Interviewer: How does a small protein grip a surface of helices and strands where charged side chains, which favor water, sit among greasy ones? That is the problem posed by this ABM domain-containing protein from Pseudomonadota.

The target sequence is: MVIEITNYYALPGSADAVLAQRRHASDIRVQLGLPPGRIFRKLEGDGPDVRWECTFESRAELERDLVARGQSEEFAQARKDMHRLLERFERHIQEAVGHLP

The starting minibinder, 93 residues long, is: SNRERLRRAHDRARDALARMRRGEIDLDATDDELYELVKVAGSGSLGVAMLFLAQRLDVEYFRHGGDEEYLKDLYDRIAEEAEESVEAYLRSQ

Computed backbone of the complex, before any changes:
């Protein structure tokens, strides 16, 4: 079980635009036959204005997803459009280790 | 040939990183060449490695914006890692 996480920190006044752009990126993922993932908007406290998460059954499934998005011109344009809205961006890949309760 | 396409894409990406280091082009232009290298590298381990390097550039650029010395070193490290991966792949073919 592998999870990919992206955290988006918007430029001042751009949080709504970042959310719309992340939704657009998830629409492109669906068009590519990829899982859309889950999108979260910050309600309060420190942290990203928008967070996206996607779970994969294996590292091999994640790697196929990475290849598919890396071959997509539409996804490449969505990435460029997102970059114009961001002050900061984080990406993490994590896996479950051992038995979970 | 696929080998020549890969060498050209790598050469273009290396040159883009060097130009970015000199302040001649921006992240968008550099990404164009890096993601073209990803596309040409294909679906195997090389393509995944190139994609991770392109994503690392994006993340670190936004994390360390304004730190000119850090970013210049980052561009050099990305270029070195890409070259090592591409050359190792070409030797194995």
């Amino acid at each position: 079980m592998v999870i990919e996480i992206t955290n988006y920190y918007a430029l001042p006044g751009s949080a709504d635009a970042v959310l719309a752009q992340r939704r657009h990126a998830s629409d492109i993922r669906v068009q590519l036959g990829l899982p859309p993932g889950r999108i979260f908007r910050k309600l309060e406290g420190d942290g990203p204005d928008v967070r996206w998460e996607c779970t994969f059954e294996s590292r091999a499934e994640l790697e196929r997803d990475l290849v598919a998005r890396g071959q997509s011109e539409e996804f490449a344009q969505a990435r460029k459009d997102m970059h114009r809205l961001l002050e900061r961006f984080e990406r993490h890949i994590q896996e479950a280790v051992g038995h979970l309760p | 040939s696929n080998r020549e396409r890969l060498r050209r894409a790598h050469d273009r990406a290396r040159d883009a990183l060097a130009r970015m280091r000199r302040g001649e082009i921006d992240l968008d232009a550099t990404d164009d060449e890096l993601y073209e290298l990803v596309k040409v590298a294909g679906s195997g381990s090389l393509g995944v490695a190139m994609l991770f390097l392109a994503q690392r550039l994006d993340v670190e650029y936004f994390r360390h914006g304004g730190d000119e010395e850090y970013l210049k070193d980052l561009y050099d490290r990305i270029a070195e890692e890409a070259e090592e991966s591409v050359e190792a792949y070409l030797r194995s073919q």

Designer: Any charge it buries needs a partner to replace the lost water. Every structure and outcome here is computed from modeled complexes, not measured.

Interviewer: What would you anticipate from D31N in the binder?

Designer: A predicted decline, so the start remains the current lead. The edit turns an acid on helix 2 into a neutral amide. Neither design is placed confidently on the target, so contacts cannot explain the drop.

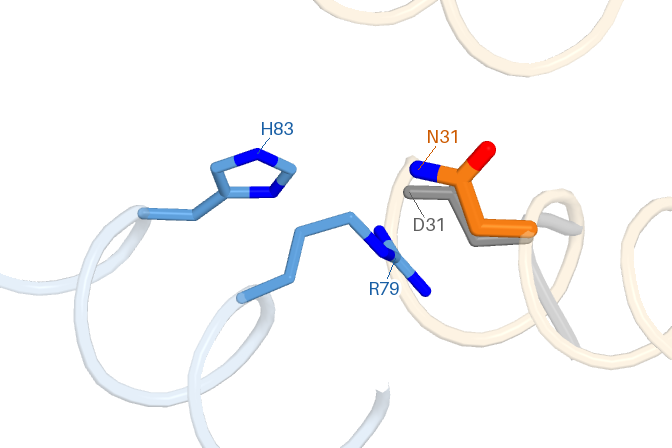
D31N near target R79 and H83, with the old side chain gray, the new one orange and target residues blue. Throughout, dashed lines are the polar contacts of just the one model drawn; the text counts only contacts that most of the models share.

Interviewer: Give me a call on D28H, Y35W and R63L together: keep, cut or indifferent?

Designer: Cut; predicted binding worsens. Helix 2 loses an acid and gains a larger ring, while helix 3 trades a positive charge for leucine. The binding arrangement is still uncertain, and no edit can be singled out.

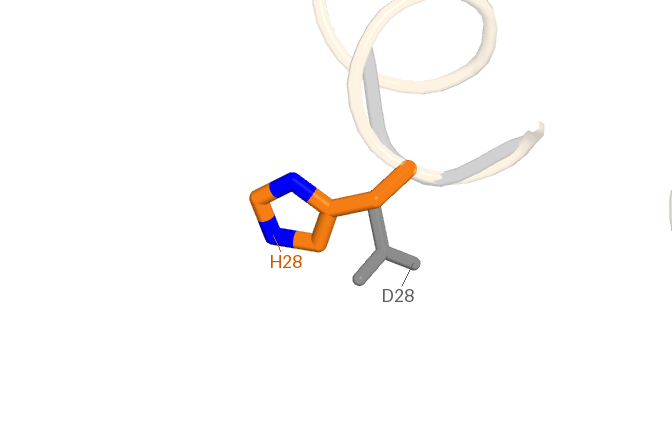
D28H, with the old binder laid onto the new pose and no target residue close enough to draw.

Interviewer: Does the G65R variant enhance binding?

Designer: Yes, it is predicted to, and it becomes the current lead. A loop glycine becomes an arginine that hydrogen-bonds to the backbone of target L86, and the complex now has a well-defined pose. The longer reach, or a less flexible loop, may help seat the binder.

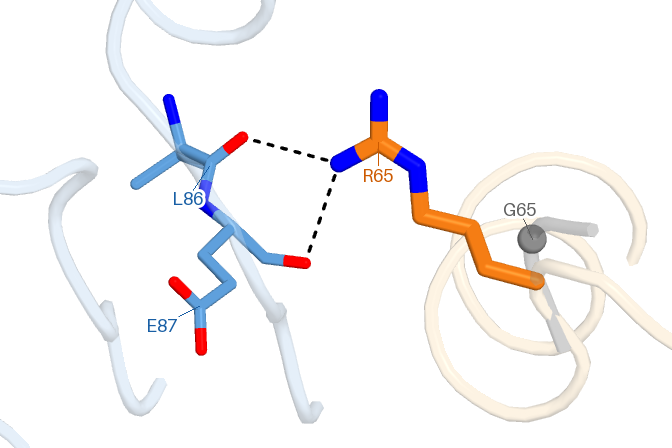
G65R beside target L86 and E87.

Interviewer: Compared with the current lead, does R65K improve binding?

Designer: No, modeled binding is on a par, so arginine stays. Lysine gives up the hydrogen bond and only grazes target L86. That bond therefore seems dispensable; positive charge, or simply replacing glycine, may matter more.

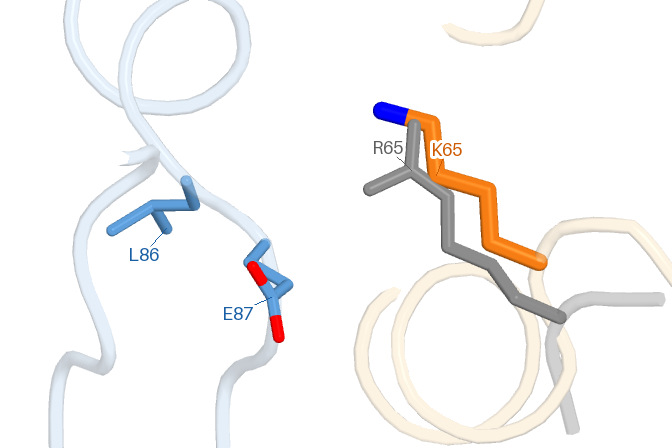
R65K beside target L86 and E87.

Interviewer: True or false: with D32Y, the binder no longer binds as well as the current lead.

Designer: True, it is predicted to bind far less well. Binder D32, on helix 2, forms a salt bridge with target K80. Tyrosine is bulky and cannot offer that lysine a negative charge, which may be why the variant has no reliable placement.

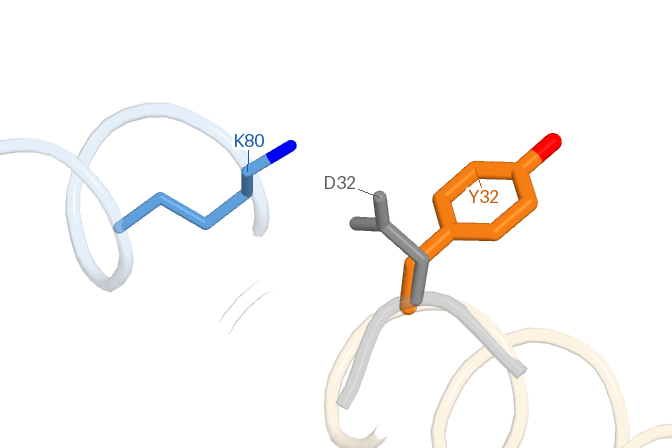
D32Y near target K80, with the variant laid onto the earlier design's pose.

Interviewer: Does the variant with K39Q, F52P and F62R outperform the current lead?

Designer: No, it underperforms by a wide margin in the predictions, and its pose is uncertain. Binder K39 lies against target Q71 and pairs with E73. On helix 3, F52 rests on target L66, and F62 nestles among target H83, L86, R88 and F89. The edits remove a charge and both rings, and proline may also distort the helix.

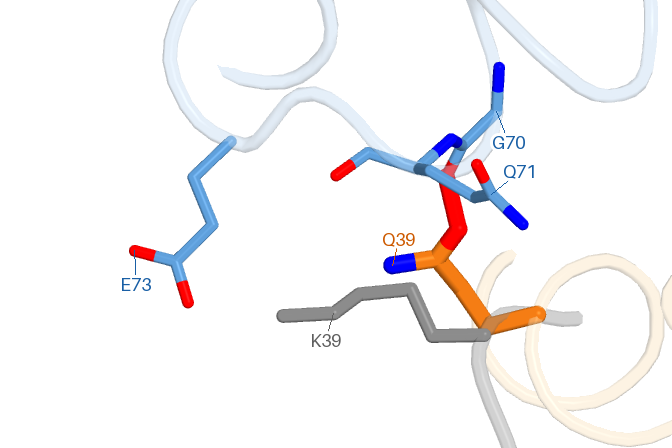
K39Q near target G70, Q71 and E73.

Interviewer: What would you expect from V48I with D58I?

Designer: A decline in computed binding. In the current lead, these helix 3 residues touch target E63 and H83, respectively; the variant cannot be placed with confidence. Extra bulk at 48 or the lost acid at 58 could be responsible.

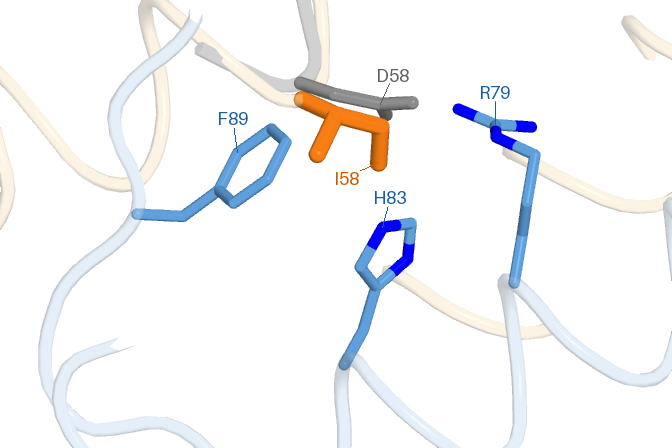
D58I near target R79, H83 and F89.

Interviewer: Keep, cut or indifferent on K39H?

Designer: Cut; predicted binding worsens and the pose becomes doubtful. Histidine is shorter than lysine and mostly neutral, so it probably cannot sustain the salt bridge to target E73. The earlier glutamine also lacks that charge.

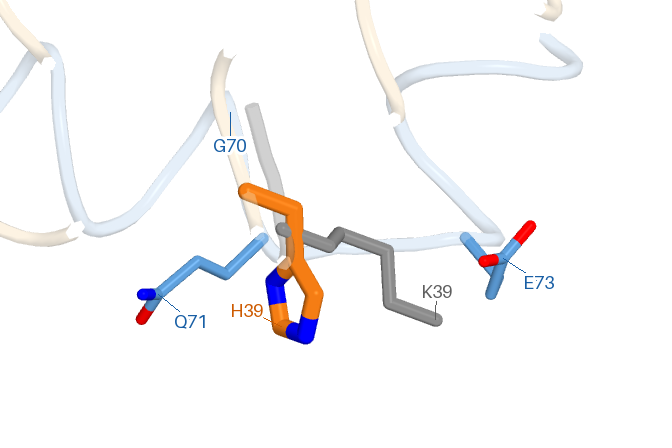
K39H near target G70, Q71 and E73.

Interviewer: Does combining D31P, Y35L and F62I enhance binding?

Designer: No, it sharply reduces predicted binding, leaving no dependable pose. Binder D31 only brushes target H83, but proline there could disrupt helix 2. Binder Y35 leans on target R79, and F62 covers the patch around target F89. Smaller branched side chains may fit poorly in place of those flat rings, though the effects cannot be separated.

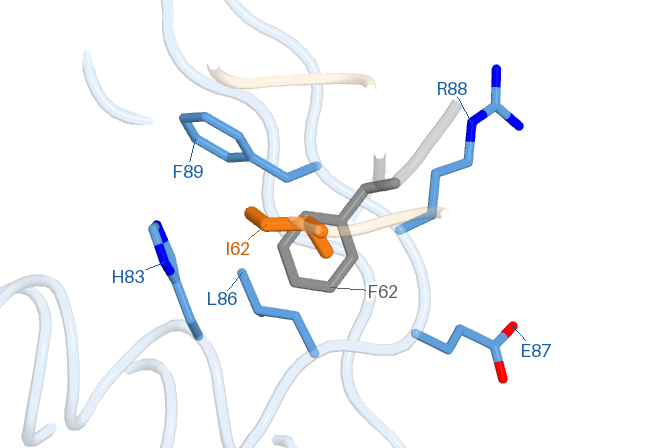
F62I amid target H83, L86, E87, R88 and F89.

Interviewer: Against the current lead, does L51Y improve binding?

Designer: Yes, predicted binding improves greatly, and the edit is carried forward. Leucine on helix 3 touches target L66. Tyrosine keeps that contact, reaches target R69 and G70, and hydrogen-bonds to R79, while binder F52 gains target I93. A ring with a polar tip seems to suit this partly greasy, partly charged spot.

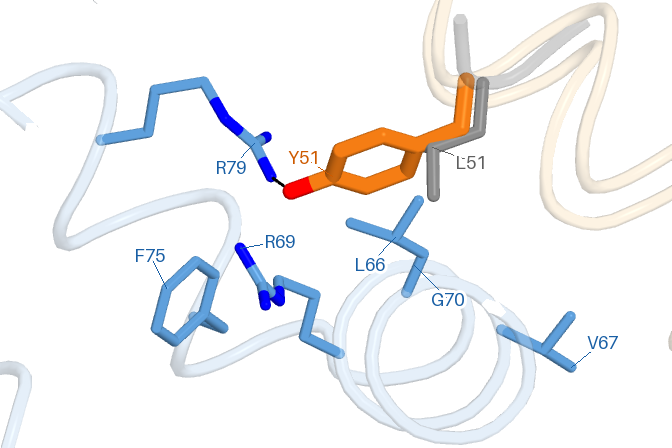
L51Y among target L66, R69, G70 and R79.

Interviewer: True or false: with H10L and Q55D, the binder falls short of the current lead.

Designer: False; it is predicted to bind far better, and both edits stay. At 55, on helix 3, a hydrogen bond to target R91 becomes a salt bridge. Binder F52 gains target R59 and binder D58 gains target F89, while binder F62 loses target L86. The charge pair is a plausible cause, but L10, despite having no steady target contact, could help by stabilizing helix 1.

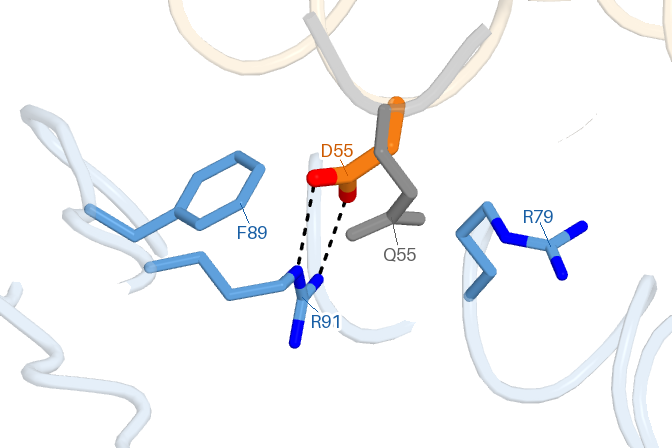
Q55D near target R79, F89 and R91.

Interviewer: Does the variant with G44L, Y51W and V59W outperform the current lead?

Designer: Yes, it does in the predictions, and these helix 3 edits all carry forward. Where glycine has no lasting contact, L44 meets target E63, R64 and V67. W51 gives up target G70 but keeps L66 and R69, adds R91 and hydrogen-bonds to the L66 backbone. W59 touches target F89, as valine does. Binder Y35 and V38 gain contact with target G70, and V38 with V67, though binder F52 loses target R59. Broader packing probably explains the shared gain.

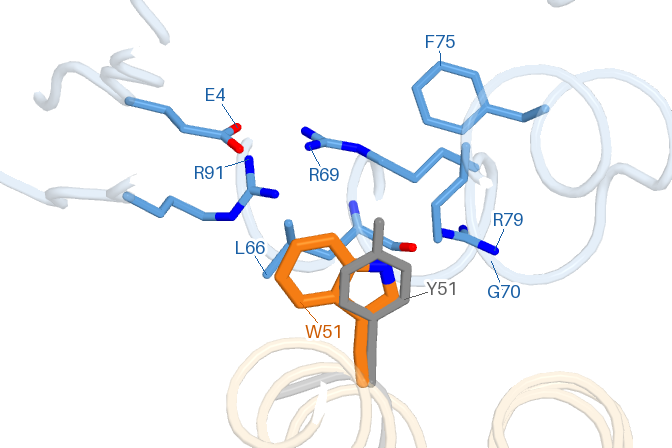
Y51W among target L66, R69, G70, R79 and R91.

Interviewer: What would you anticipate from Y35F, L44R and R65L?

Designer: A steep predicted decline. F35 still touches target R79 but lacks the hydroxyl that hydrogen-bonds to it. R44 loses leucine's packing, perhaps repelled by target R64, and L65 trades the bond to target L86 for a glancing contact with E87. Binder D58 leaves target H83 and F89 for a salt bridge with R79, which apparently does not compensate.

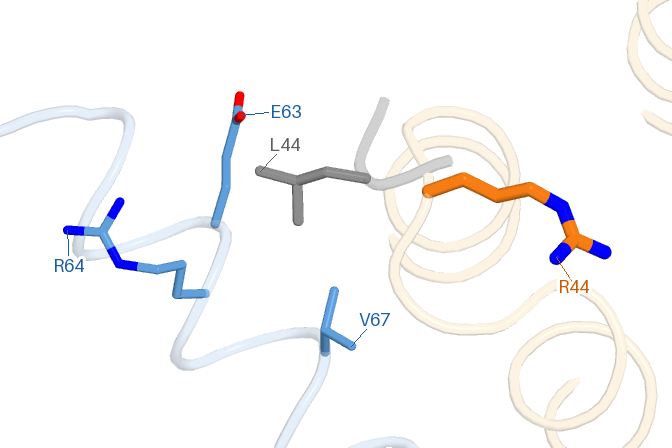
L44R near target E63, R64 and V67.

Interviewer: Your call on D32W with D58M: keep, cut or indifferent?

Designer: Cut; modeled binding is far worse. W32 loses the salt bridge and merely skims target E73, A76 and K80. M58 keeps target H83 but loses F89. Binder D31 now pairs with target R79, while binder R65 loses its hydrogen bond. The result echoes D32Y, although M58 may contribute.

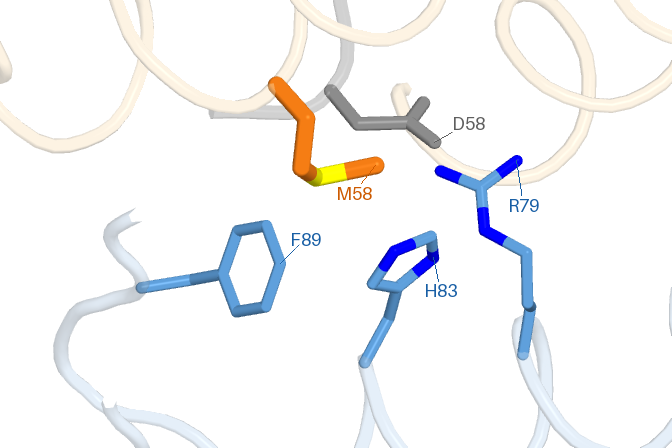
D58M near target R79, H83 and F89.

Interviewer: Does D28T enhance binding?

Designer: No, it greatly reduces predicted binding. Threonine on helix 2 still touches target K80 but cannot form aspartate's salt bridge with R84. Binder L44 also loses target E63, and binder R65 its bond to target L86, suggesting that this acid helps align the wider interface.

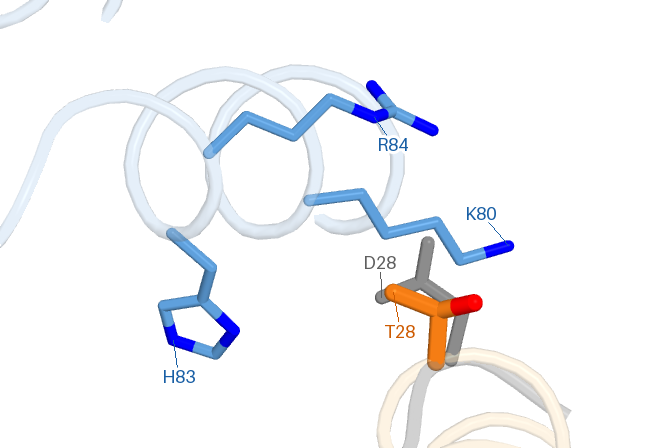
D28T near target K80, H83 and R84.

Interviewer: Compared with the current lead, do L27D, F52D and F62W improve binding?

Designer: No, predicted binding falls a long way, and the binder shifts. Where L27 only brushes target H83, D27 pairs with K80. D52 swaps packing against target L66 and I93 for a salt bridge with R91, and W62 leaves the target's F89 patch for R84. Binder D28 switches its salt bridge from target R84 to K80, and binder D32 loses its own. New charge pairs seem a poor substitute for the original fit.

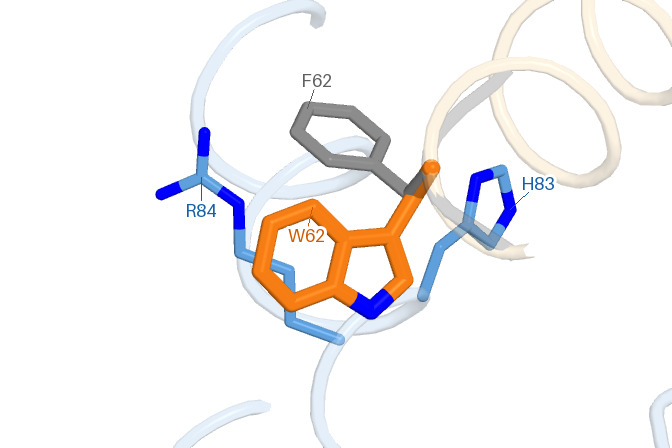
F62W near target H83 and R84, with the old binder laid onto the new pose.

Interviewer: True or false: with D55N, the binder no longer matches the current lead.

Designer: True, it is expected to bind less well. Asparagine has nearly the same shape but no charge, so the salt bridge to target R91 becomes a hydrogen bond. Binder D31 gains a pairing with target R79, and binder L44 loses target E63. This single edit supports a role for negative charge at 55.

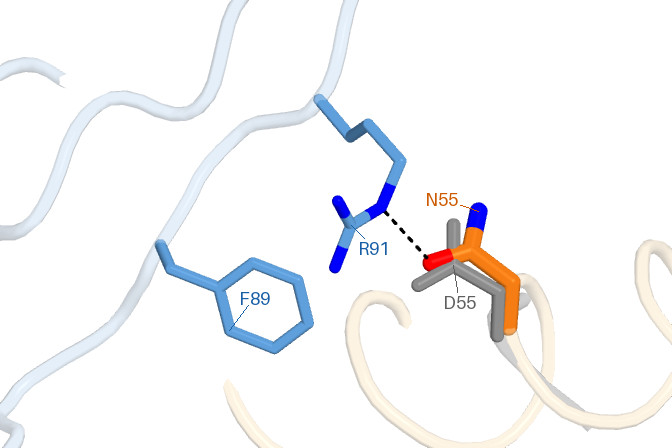
D55N near target F89 and R91.

Interviewer: Which design ranks best overall?

Designer: The one carrying H10L, G44L, L51W, Q55D, V59W and G65R relative to the start. Its predicted binding is far better than the start's, and its interface is modeled with confidence.

Its sequence is: SNRERLRRALDRARDALARMRRGEIDLDATDDELYELVKVAGSLSLGVAMWFLADRLDWEYFRHRGDEEYLKDLYDRIAEEAEESVEAYLRSQ

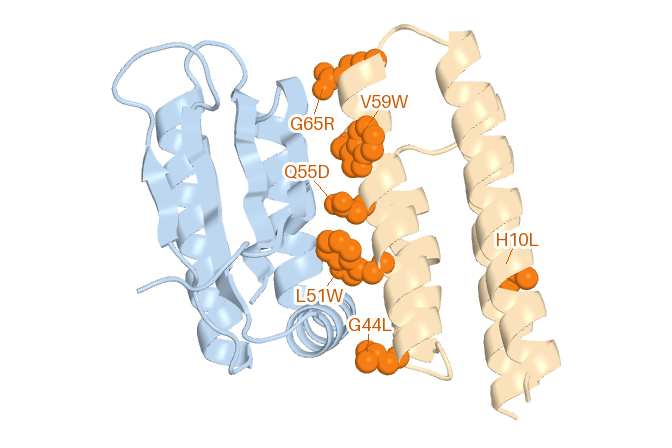
The final complex, with the target pale blue, the binder pale orange and side chains that differ from the start as orange spheres.

Interviewer: What does this target want from a binder?

Designer: The predictions favor matched charges around aromatic packing, carried by helices 2 and 3. Acids at binder 28, 32 and 55 meet target R84, K80 and R91, and lysine at binder 39 meets target E73. Single edits support each pairing.

They also favor a large ring that can hydrogen-bond at binder 51, against target L66 and R69, and arginine or lysine at binder 65. Combined edits give more tentative support to binder Y35 on target R79, L44 on the helix around target V67, F52 on target L66 and I93, and W59 and F62 around target F89.

They disfavor neutralizing the paired charges and, less certainly, putting proline in the contact helices or replacing well-packed hydrophobic side chains with charged ones, even where a new salt bridge forms.